A nanobody against an Acinetobacter VapC toxin

The target was this VapC family toxin from an Acinetobacter type II toxin-antitoxin system: MTQSYVFDTNAILYALMKGVHIEKNLHSISVITEMELLSYSKLTLQDEVTLRGILSFFHCVELTQEIKQHAIWFRKNTGLKLPDSIVAATSLFCNCTLITSDKKLLNTPHIQTISFEKLYGI

The starting nanobody, numbered sequentially along its chain, was: QVQLQESGGGLVQPGGSLRLSCAASGRIDSDDHMSWFRQAPGKEREFVAVALGNSDSTFYADSVQGRFTVSRDDAKNTVYLQMNSLKPEDTAVYYCAIGDQFPFPSALRYWGQGTQVTVSA

Co-folded model of the target and the binder:
């Protein structure tokens, strides 16, 4: 009965800020989400250690050929920017609900989405 | 480049209210998050609240949840912090900031100069 989700960048940051329990190896992220979180040039060593700590609980989904094909479709047909198209494609590939607060992603066809507020009762 | 200026700080009695404003000069991406942080004497700068870009979502530190409300007006490039039921422990310099990784001060691109809020009898 335990449901797997795909987290977007803000979902990770929210979970970290609130200390939300994340069951190890249950949930997934796109490789794009990992890249976004770790790529800020001014990120301190301690902040990076913290981010890598929480990221270690997730299955990081690579940009496979199938995900690429889905992402191309999303970018062409929904107006999503490329990073969000890859995140949506990852959610579709995993058959997992995407946790996001982004308005465009919440309204994206062919994937299931849930906002932070609804999932965590805020 | 963006410059941020906070205003609305002051001295208030416990239980009182203040409304902070932070106006940005220059271009802000509507996808950028607008955040409030605070720093009490002798403490590290801590997260208070964020209004997410391209979203209706707002998030708050546990210590202010239910008492503070953050909002943004993208047409005015301004973020607001309505602070109600103020306590002495809310005394700090309040800073606004812009960036994507809202709980990490080091990852935020732009910071204001701060406005003092003092809560005392």
């Amino acid at each position: 009965m335990t449901q797997s989700y795909v987290f977007d960048t803000n979902a990770i940051l929210y979970a970290l800020m609130k200390g939300v329990h994340i069951e190890k190896n249950l949930h997934s992220i796109s490789v794009i989400t990992e890249m976004e979180l770790l790529s800020y040039s001014k990120l301190t060593l301690q902040d990076e250690v913290t981010l890598r700590g929480i990221l270690s609980f997730f299955h990081c989904v690579e940009l496979t050929q199938e995900i690429k094909q889905h992402a191309i479709w999303f970018r062409k047909n929904t107006g999503l920017k490329l990073p969000d198209s890859i995140v949506a494609a990852t959610s579709l590939f995993c058959n997992c609900t995407l946790i996001t607060s982004d308005k465009k992603l919440l309204n994206t066809p062919h994937i299931q989405t849930i906002s932070f507020e609804k999932l965590y009762g805020i | 480049q963006v410059q941020l200026q906070e205003s609305g700080g002051g001295l208030v009695q416990p239980g009182g209210s203040l409304r902070l404003s932070c106006a940005a000069s220059g271009r802000i991406d509507s996808d950028d998050h607008m955040s409030w942080f605070r720093q009490a004497p002798g403490k590290e700068r801590e997260f208070v609240a964020v209004a997410l870009g391209n979203s209706d979502s707002t998030f708050y530190a546990d210590s202010v949840q239910g008492r503070f409300t953050v909002s943004r007006d993208d047409a005015k490039n301004t973020v607001y912090l309505q602070m109600n039921s103020l306590k002495p422990e809310d005394t700090a310099v309040y800073y606004c900031a812009i960036g994507d990784q809202f709980p990490f001060p080091s990852a935020l691109r732009y910071w204001g100069q701060g406005t003092q809020v003092t809560v005392s009898a």

The site on the toxin was largely helical. Its Leu13, Tyr14, Leu16 and Met17 formed a hydrophobic patch, with Leu37, Tyr40 and Leu51 nearby, and the nanobody covered this area mainly with CDR3. CDR2 reached a more polar stretch around the toxin's Ser101, Asp102, Lys103 and Glu117. All the structures and binding effects here came from a model, and experiments might tell a different story.

With the starting design as the reference, the first mutant, F102I, came out far behind in the prediction. Phe102, in CDR3, had rested against the toxin's Leu13 and Met17, and with isoleucine the model could not settle on a binding position. Both residues are hydrophobic, so a short, branched side chain may simply be a poor substitute for a flat ring here.

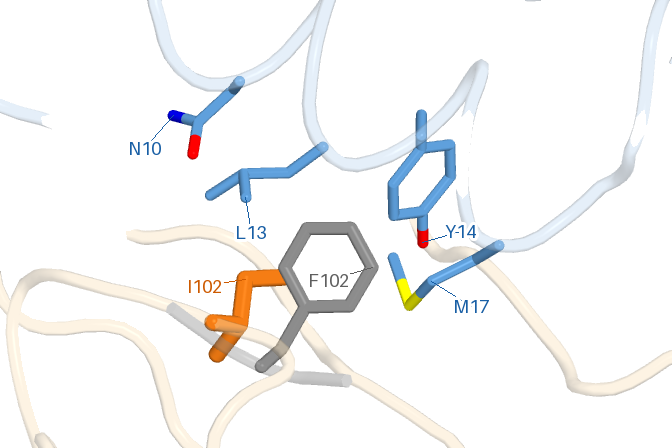
F102I is shown near toxin Leu13 and Met17, with the old side chain in gray, the new one in orange and the target's residues in blue. The close-ups each come from a single predicted structure, whose polar contacts are dashed; the text follows the consensus of the predictions, so the two can differ.

F59H scored below the reference. In CDR2, Phe59 had lain against the toxin's Tyr14, Met17 and Phe116. Histidine stayed with Tyr14 and Met17 and made hydrogen bonds to Tyr14 and Glu117, but lost Phe116. The new bonds apparently did not make up for putting a smaller, polar ring in hydrophobic surroundings.

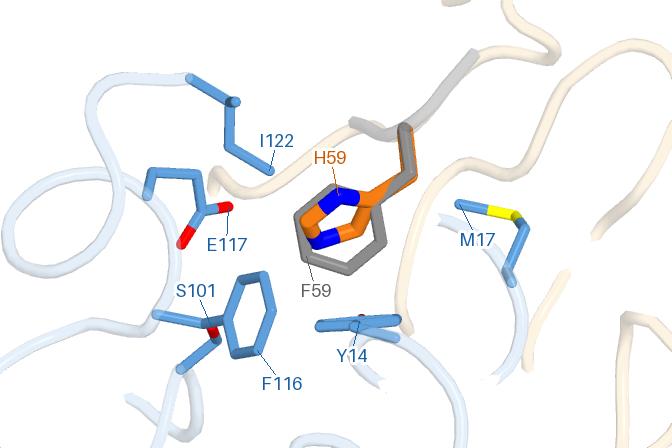
F59H is shown with toxin Tyr14, Met17, Phe116 and Glu117.

D31K+D100E came out about level with the reference, which stayed in place. In CDR1, Asp31 had formed a salt bridge with the toxin's Lys81, whereas lysine found no lasting partner. In CDR3, Asp100 had leaned on and hydrogen-bonded to the toxin's Tyr40, whereas glutamate only grazed Asn10 and Leu13. Those original contacts may have mattered little, though the two substitutions were not tested separately.

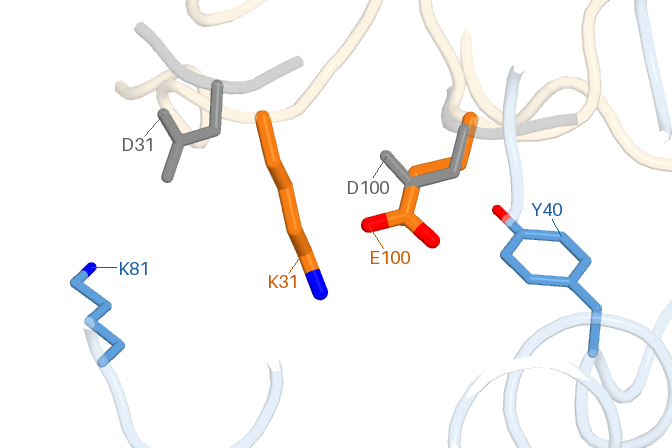
D31K+D100E is shown with toxin Tyr40 and Lys81.

With N54F, the design fell far behind in the prediction. Asn54, in CDR2, had made a hydrogen bond to the toxin's Asp102 and a backbone-to-backbone bond with Lys103. The mutant could not be placed reliably. A phenyl ring cannot replace an amide's hydrogen bonding, and its bulk may also have kept the backbones apart.

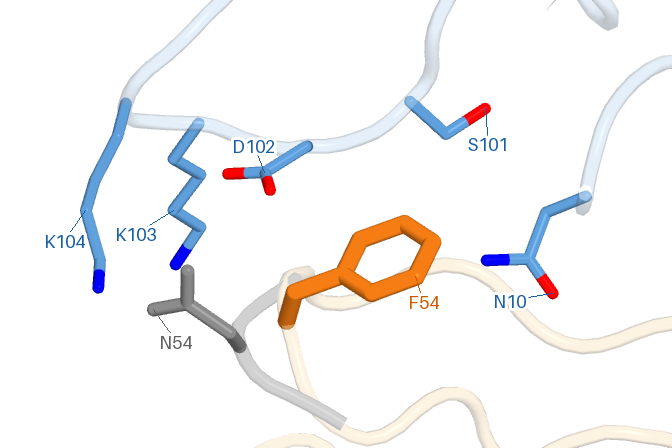
N54F is shown beside toxin Ser101, Asp102 and Lys103.

S57V, also in CDR2, scored below the reference. The hydroxyl of Ser57 had bonded to the toxin's Ser101 and Glu117, while valine merely sat against Ser101 and Phe116. Elsewhere, the nanobody's Ala107 gained contact with toxin Tyr40. A branched, nonpolar group was perhaps a poor match for this polar spot.

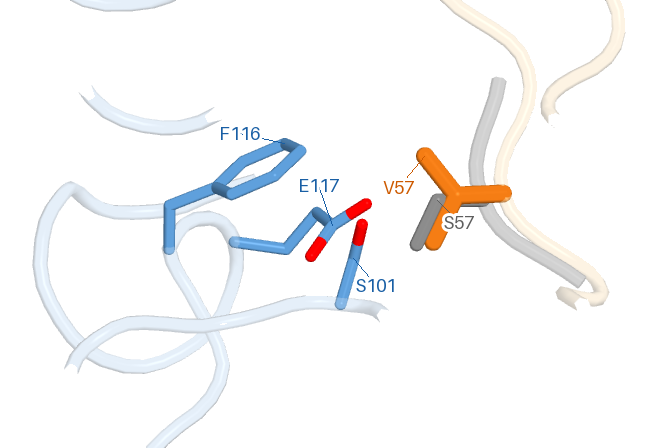
S57V is shown with toxin Ser101, Phe116 and Glu117.

At the same position, S57N landed far below the reference. Serine's bonds to the toxin's Ser101 and Glu117 gave way to a complex too uncertain to interpret. Asparagine can form hydrogen bonds too, so polarity alone was evidently not enough.

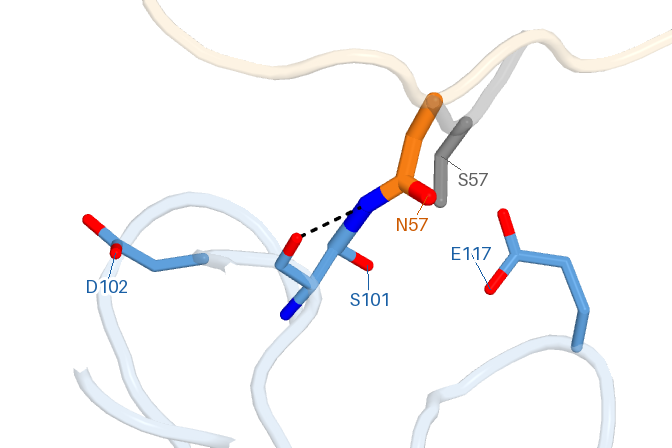
S57N is shown with toxin Ser101, Asp102 and Glu117.

S57R came out behind in the prediction. Arginine might have paired with the toxin's Glu117, but it only touched Ser101, replacing neither of serine's bonds. CDR3 changed as well: Phe102, Phe104 and Ala107 gained contacts with toxin Tyr14, Leu43 and Tyr40, respectively, while Asp100 lost Tyr40 and Gln101 lost its bond to the backbone of toxin Leu37. The long side chain may have shifted how the whole nanobody sat.

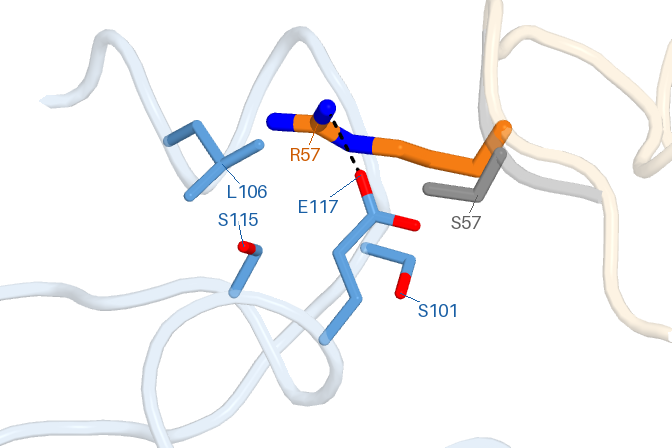
S57R is shown with toxin Ser101, Ser115 and Glu117.

The mutant F104Y scored far below the reference. Phe104, in CDR3, had nestled among the toxin's Leu13, Leu16, Asp47 and Leu51, and the tyrosine version gave no dependable arrangement of the two proteins. The only addition was a hydroxyl, which suggests that this leucine-lined pocket lacked either the room or a suitable partner for it.

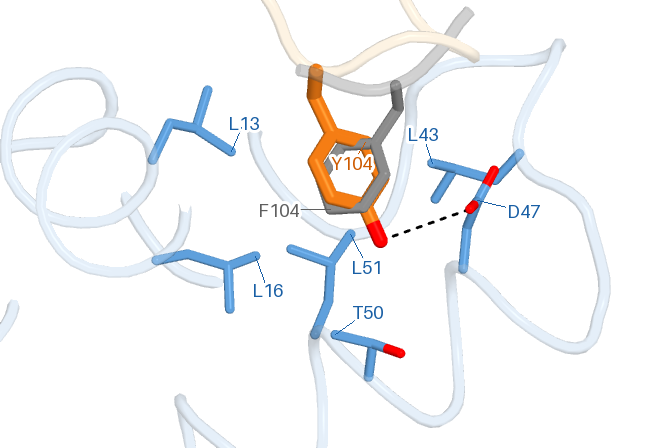
F104Y is shown among toxin Leu13, Leu16, Asp47 and Leu51.

F102W came out ahead in the prediction and became the reference. Tryptophan kept phenylalanine's contacts with the toxin's Leu13 and Met17, extended to Tyr14 and added a hydrogen bond to Asn10. An indole offers both a broad face and an NH donor, which plausibly suited a hydrophobic patch with a polar edge.

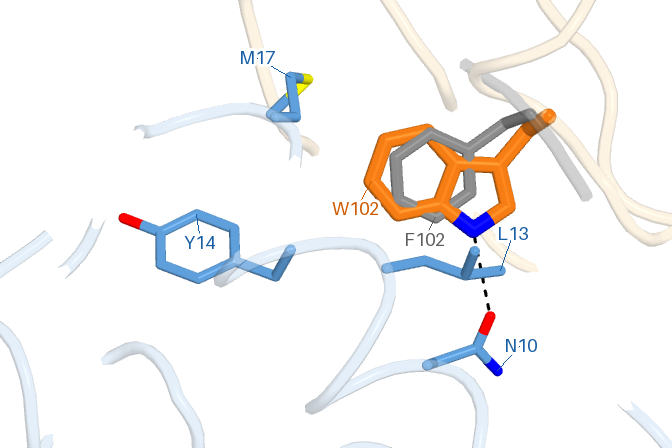
F102W is shown with toxin Asn10, Leu13, Tyr14 and Met17.

On that background, S57Q scored about the same as the reference and was not kept. Ser57 had by then been bonding only to the toxin's Glu117, and glutamine exchanged that for contact with Ser101. So serine's bond was not indispensable, at least alongside Trp102. The contacts did not explain why glutamine was tolerated when the other replacements were not.

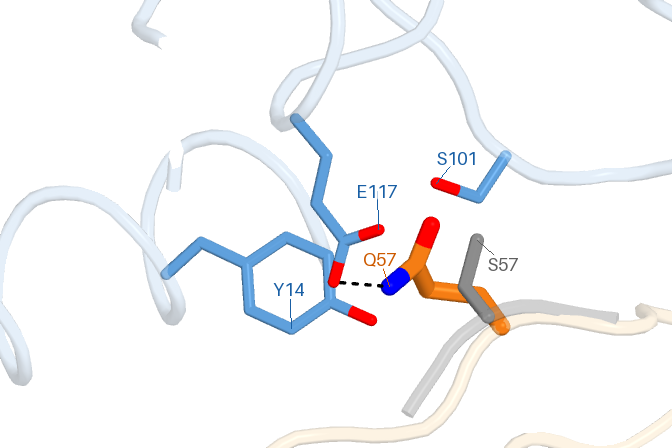
S57Q is shown with toxin Tyr14, Ser101 and Glu117.

W102Y fell behind the reference in the prediction. Tyrosine still met the toxin's Leu13 and Met17, but it traded tryptophan's bond to Asn10 and packing against Tyr14 for a bond to the Tyr14 backbone. Taken with phenylalanine and isoleucine, this suggested that the position rewarded a large aromatic surface and a donor placed to reach Asn10.

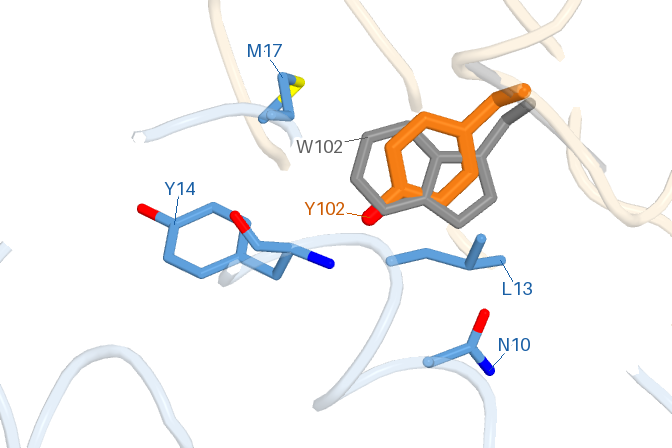
W102Y is shown with toxin Asn10, Leu13, Tyr14 and Met17.

H33N+Q101P scored above the reference, and both substitutions were carried forward. In CDR1, Asn33 bonded to the toxin's Asn10, just as histidine had. In CDR3, Pro101 gave up glutamine's bond to the backbone of toxin Leu37, stayed against Tyr40 and picked up Leu13. The nanobody's Ala107 also reached toxin Leu43, while its Asp31 came near the like-charged toxin Asp102. More nonpolar packing, or a stiffer loop, could account for the gain, but neither substitution could be credited alone.

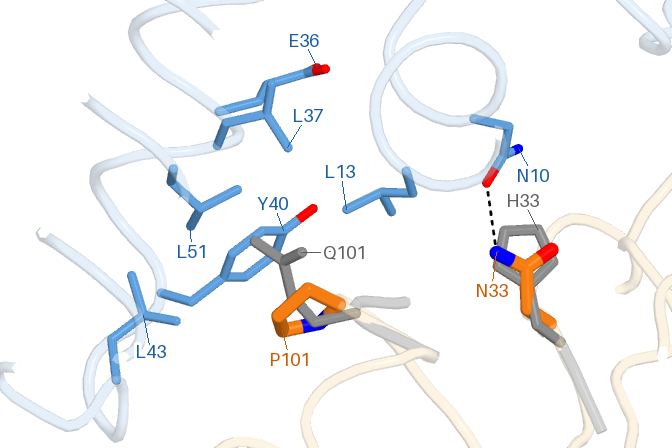
H33N+Q101P is shown with toxin Asn10, Leu13, Leu37 and Tyr40.

P103L came out ahead in the prediction and took over as the reference. Pro103, in CDR3, had touched only the toxin's Leu13, while leucine spread across Leu13, Leu16 and Met17. The neighboring Phe104 gained contact with toxin Leu13, and Asn33 lost its bond to toxin Asn10. Fuller coverage of the hydrophobic patch seemed to outweigh that loss.

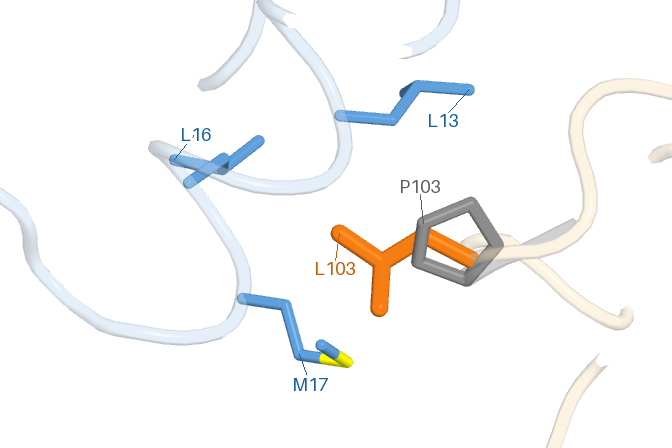
P103L is shown with toxin Leu13, Leu16 and Met17.

L52P, in CDR2, scored below the reference. Leu52 had rested on the toxin's Asn10, and proline only brushed Asn10 and Tyr14. Nearby, the nanobody's Asp56 gained packing against toxin Lys103, but Ser55 lost its packing against toxin Ser101 and Phe59 lost toxin Phe116. Proline's short reach and constrained backbone may have disturbed the fit of the loop.

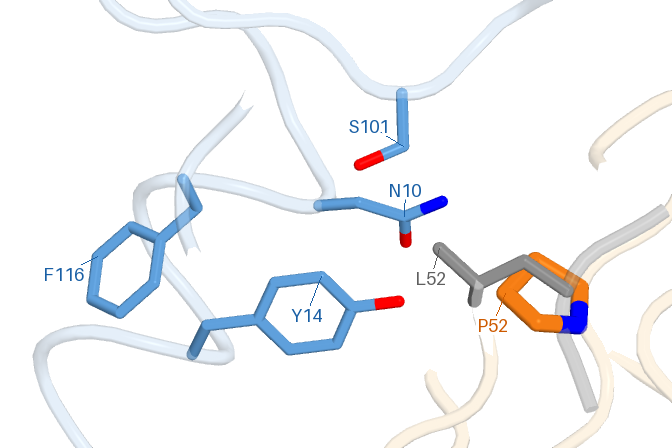
L52P is shown with toxin Asn10, Tyr14, Ser101 and Phe116.

P101L came out ahead in the prediction and was kept. Proline had lain against the toxin's Leu13 and Tyr40, whereas leucine lay against Leu37 and Tyr40. The nanobody's Ala107 moved from toxin Leu43 to Tyr40, and its Asp100 stopped packing there. Leucine probably filled the space toward Leu37 better, and any stiffness that proline had supplied was evidently dispensable.

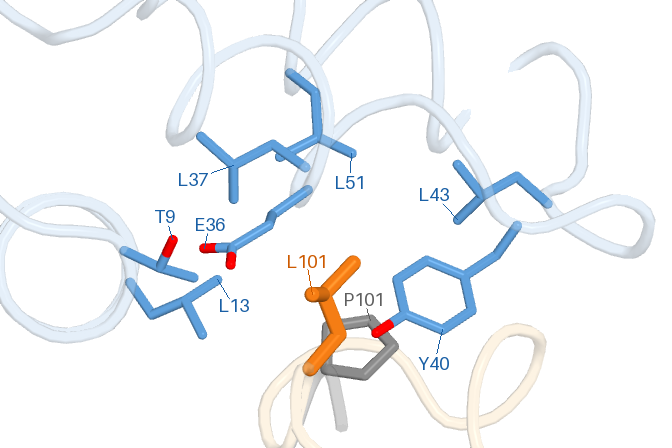
P101L is shown with toxin Leu13, Leu37, Tyr40 and Leu43.

That mutant was the best design overall. It differed from the start by H33N+Q101L+F102W+P103L, scored far above it and had a confidently modelled interface.

Its sequence was: QVQLQESGGGLVQPGGSLRLSCAASGRIDSDDNMSWFRQAPGKEREFVAVALGNSDSTFYADSVQGRFTVSRDDAKNTVYLQMNSLKPEDTAVYYCAIGDLWLFPSALRYWGQGTQVTVSA

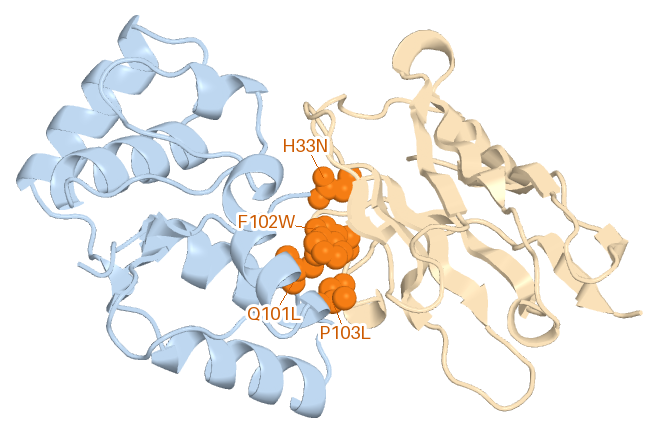
The whole final complex is shown with the toxin in pale blue, the nanobody in pale orange and the side chains that differ from the start as orange spheres.

So what did this target want from a binder? Above all, the predictions favored a continuous hydrophobic run in CDR3. Leu101 met the toxin's Leu37 and Tyr40, Trp102 covered Leu13, Tyr14 and Met17 while bonding to Asn10, Leu103 lay on Leu16 and Met17, and Phe104 filled the leucine-lined pocket. In CDR2, they favored keeping Leu52, the small polar Asn54 beside toxin Asp102, a phenyl ring at 59, and serine at 57, where glutamine did about as well. Salt bridges to the toxin's lysines lined the rim, though the one tested, from Asp31, was lost in a double mutant at no clear cost.

The predictions argued against isoleucine or tyrosine in place of the nanobody's Trp102, an added hydroxyl at 104, histidine at 59, a bulky ring at 54, proline at 52, and valine, asparagine or arginine at 57. In these models, the gains came with a closer fit to the toxin's hydrophobic patch, while the polar contacts of CDR2 were best left as they were.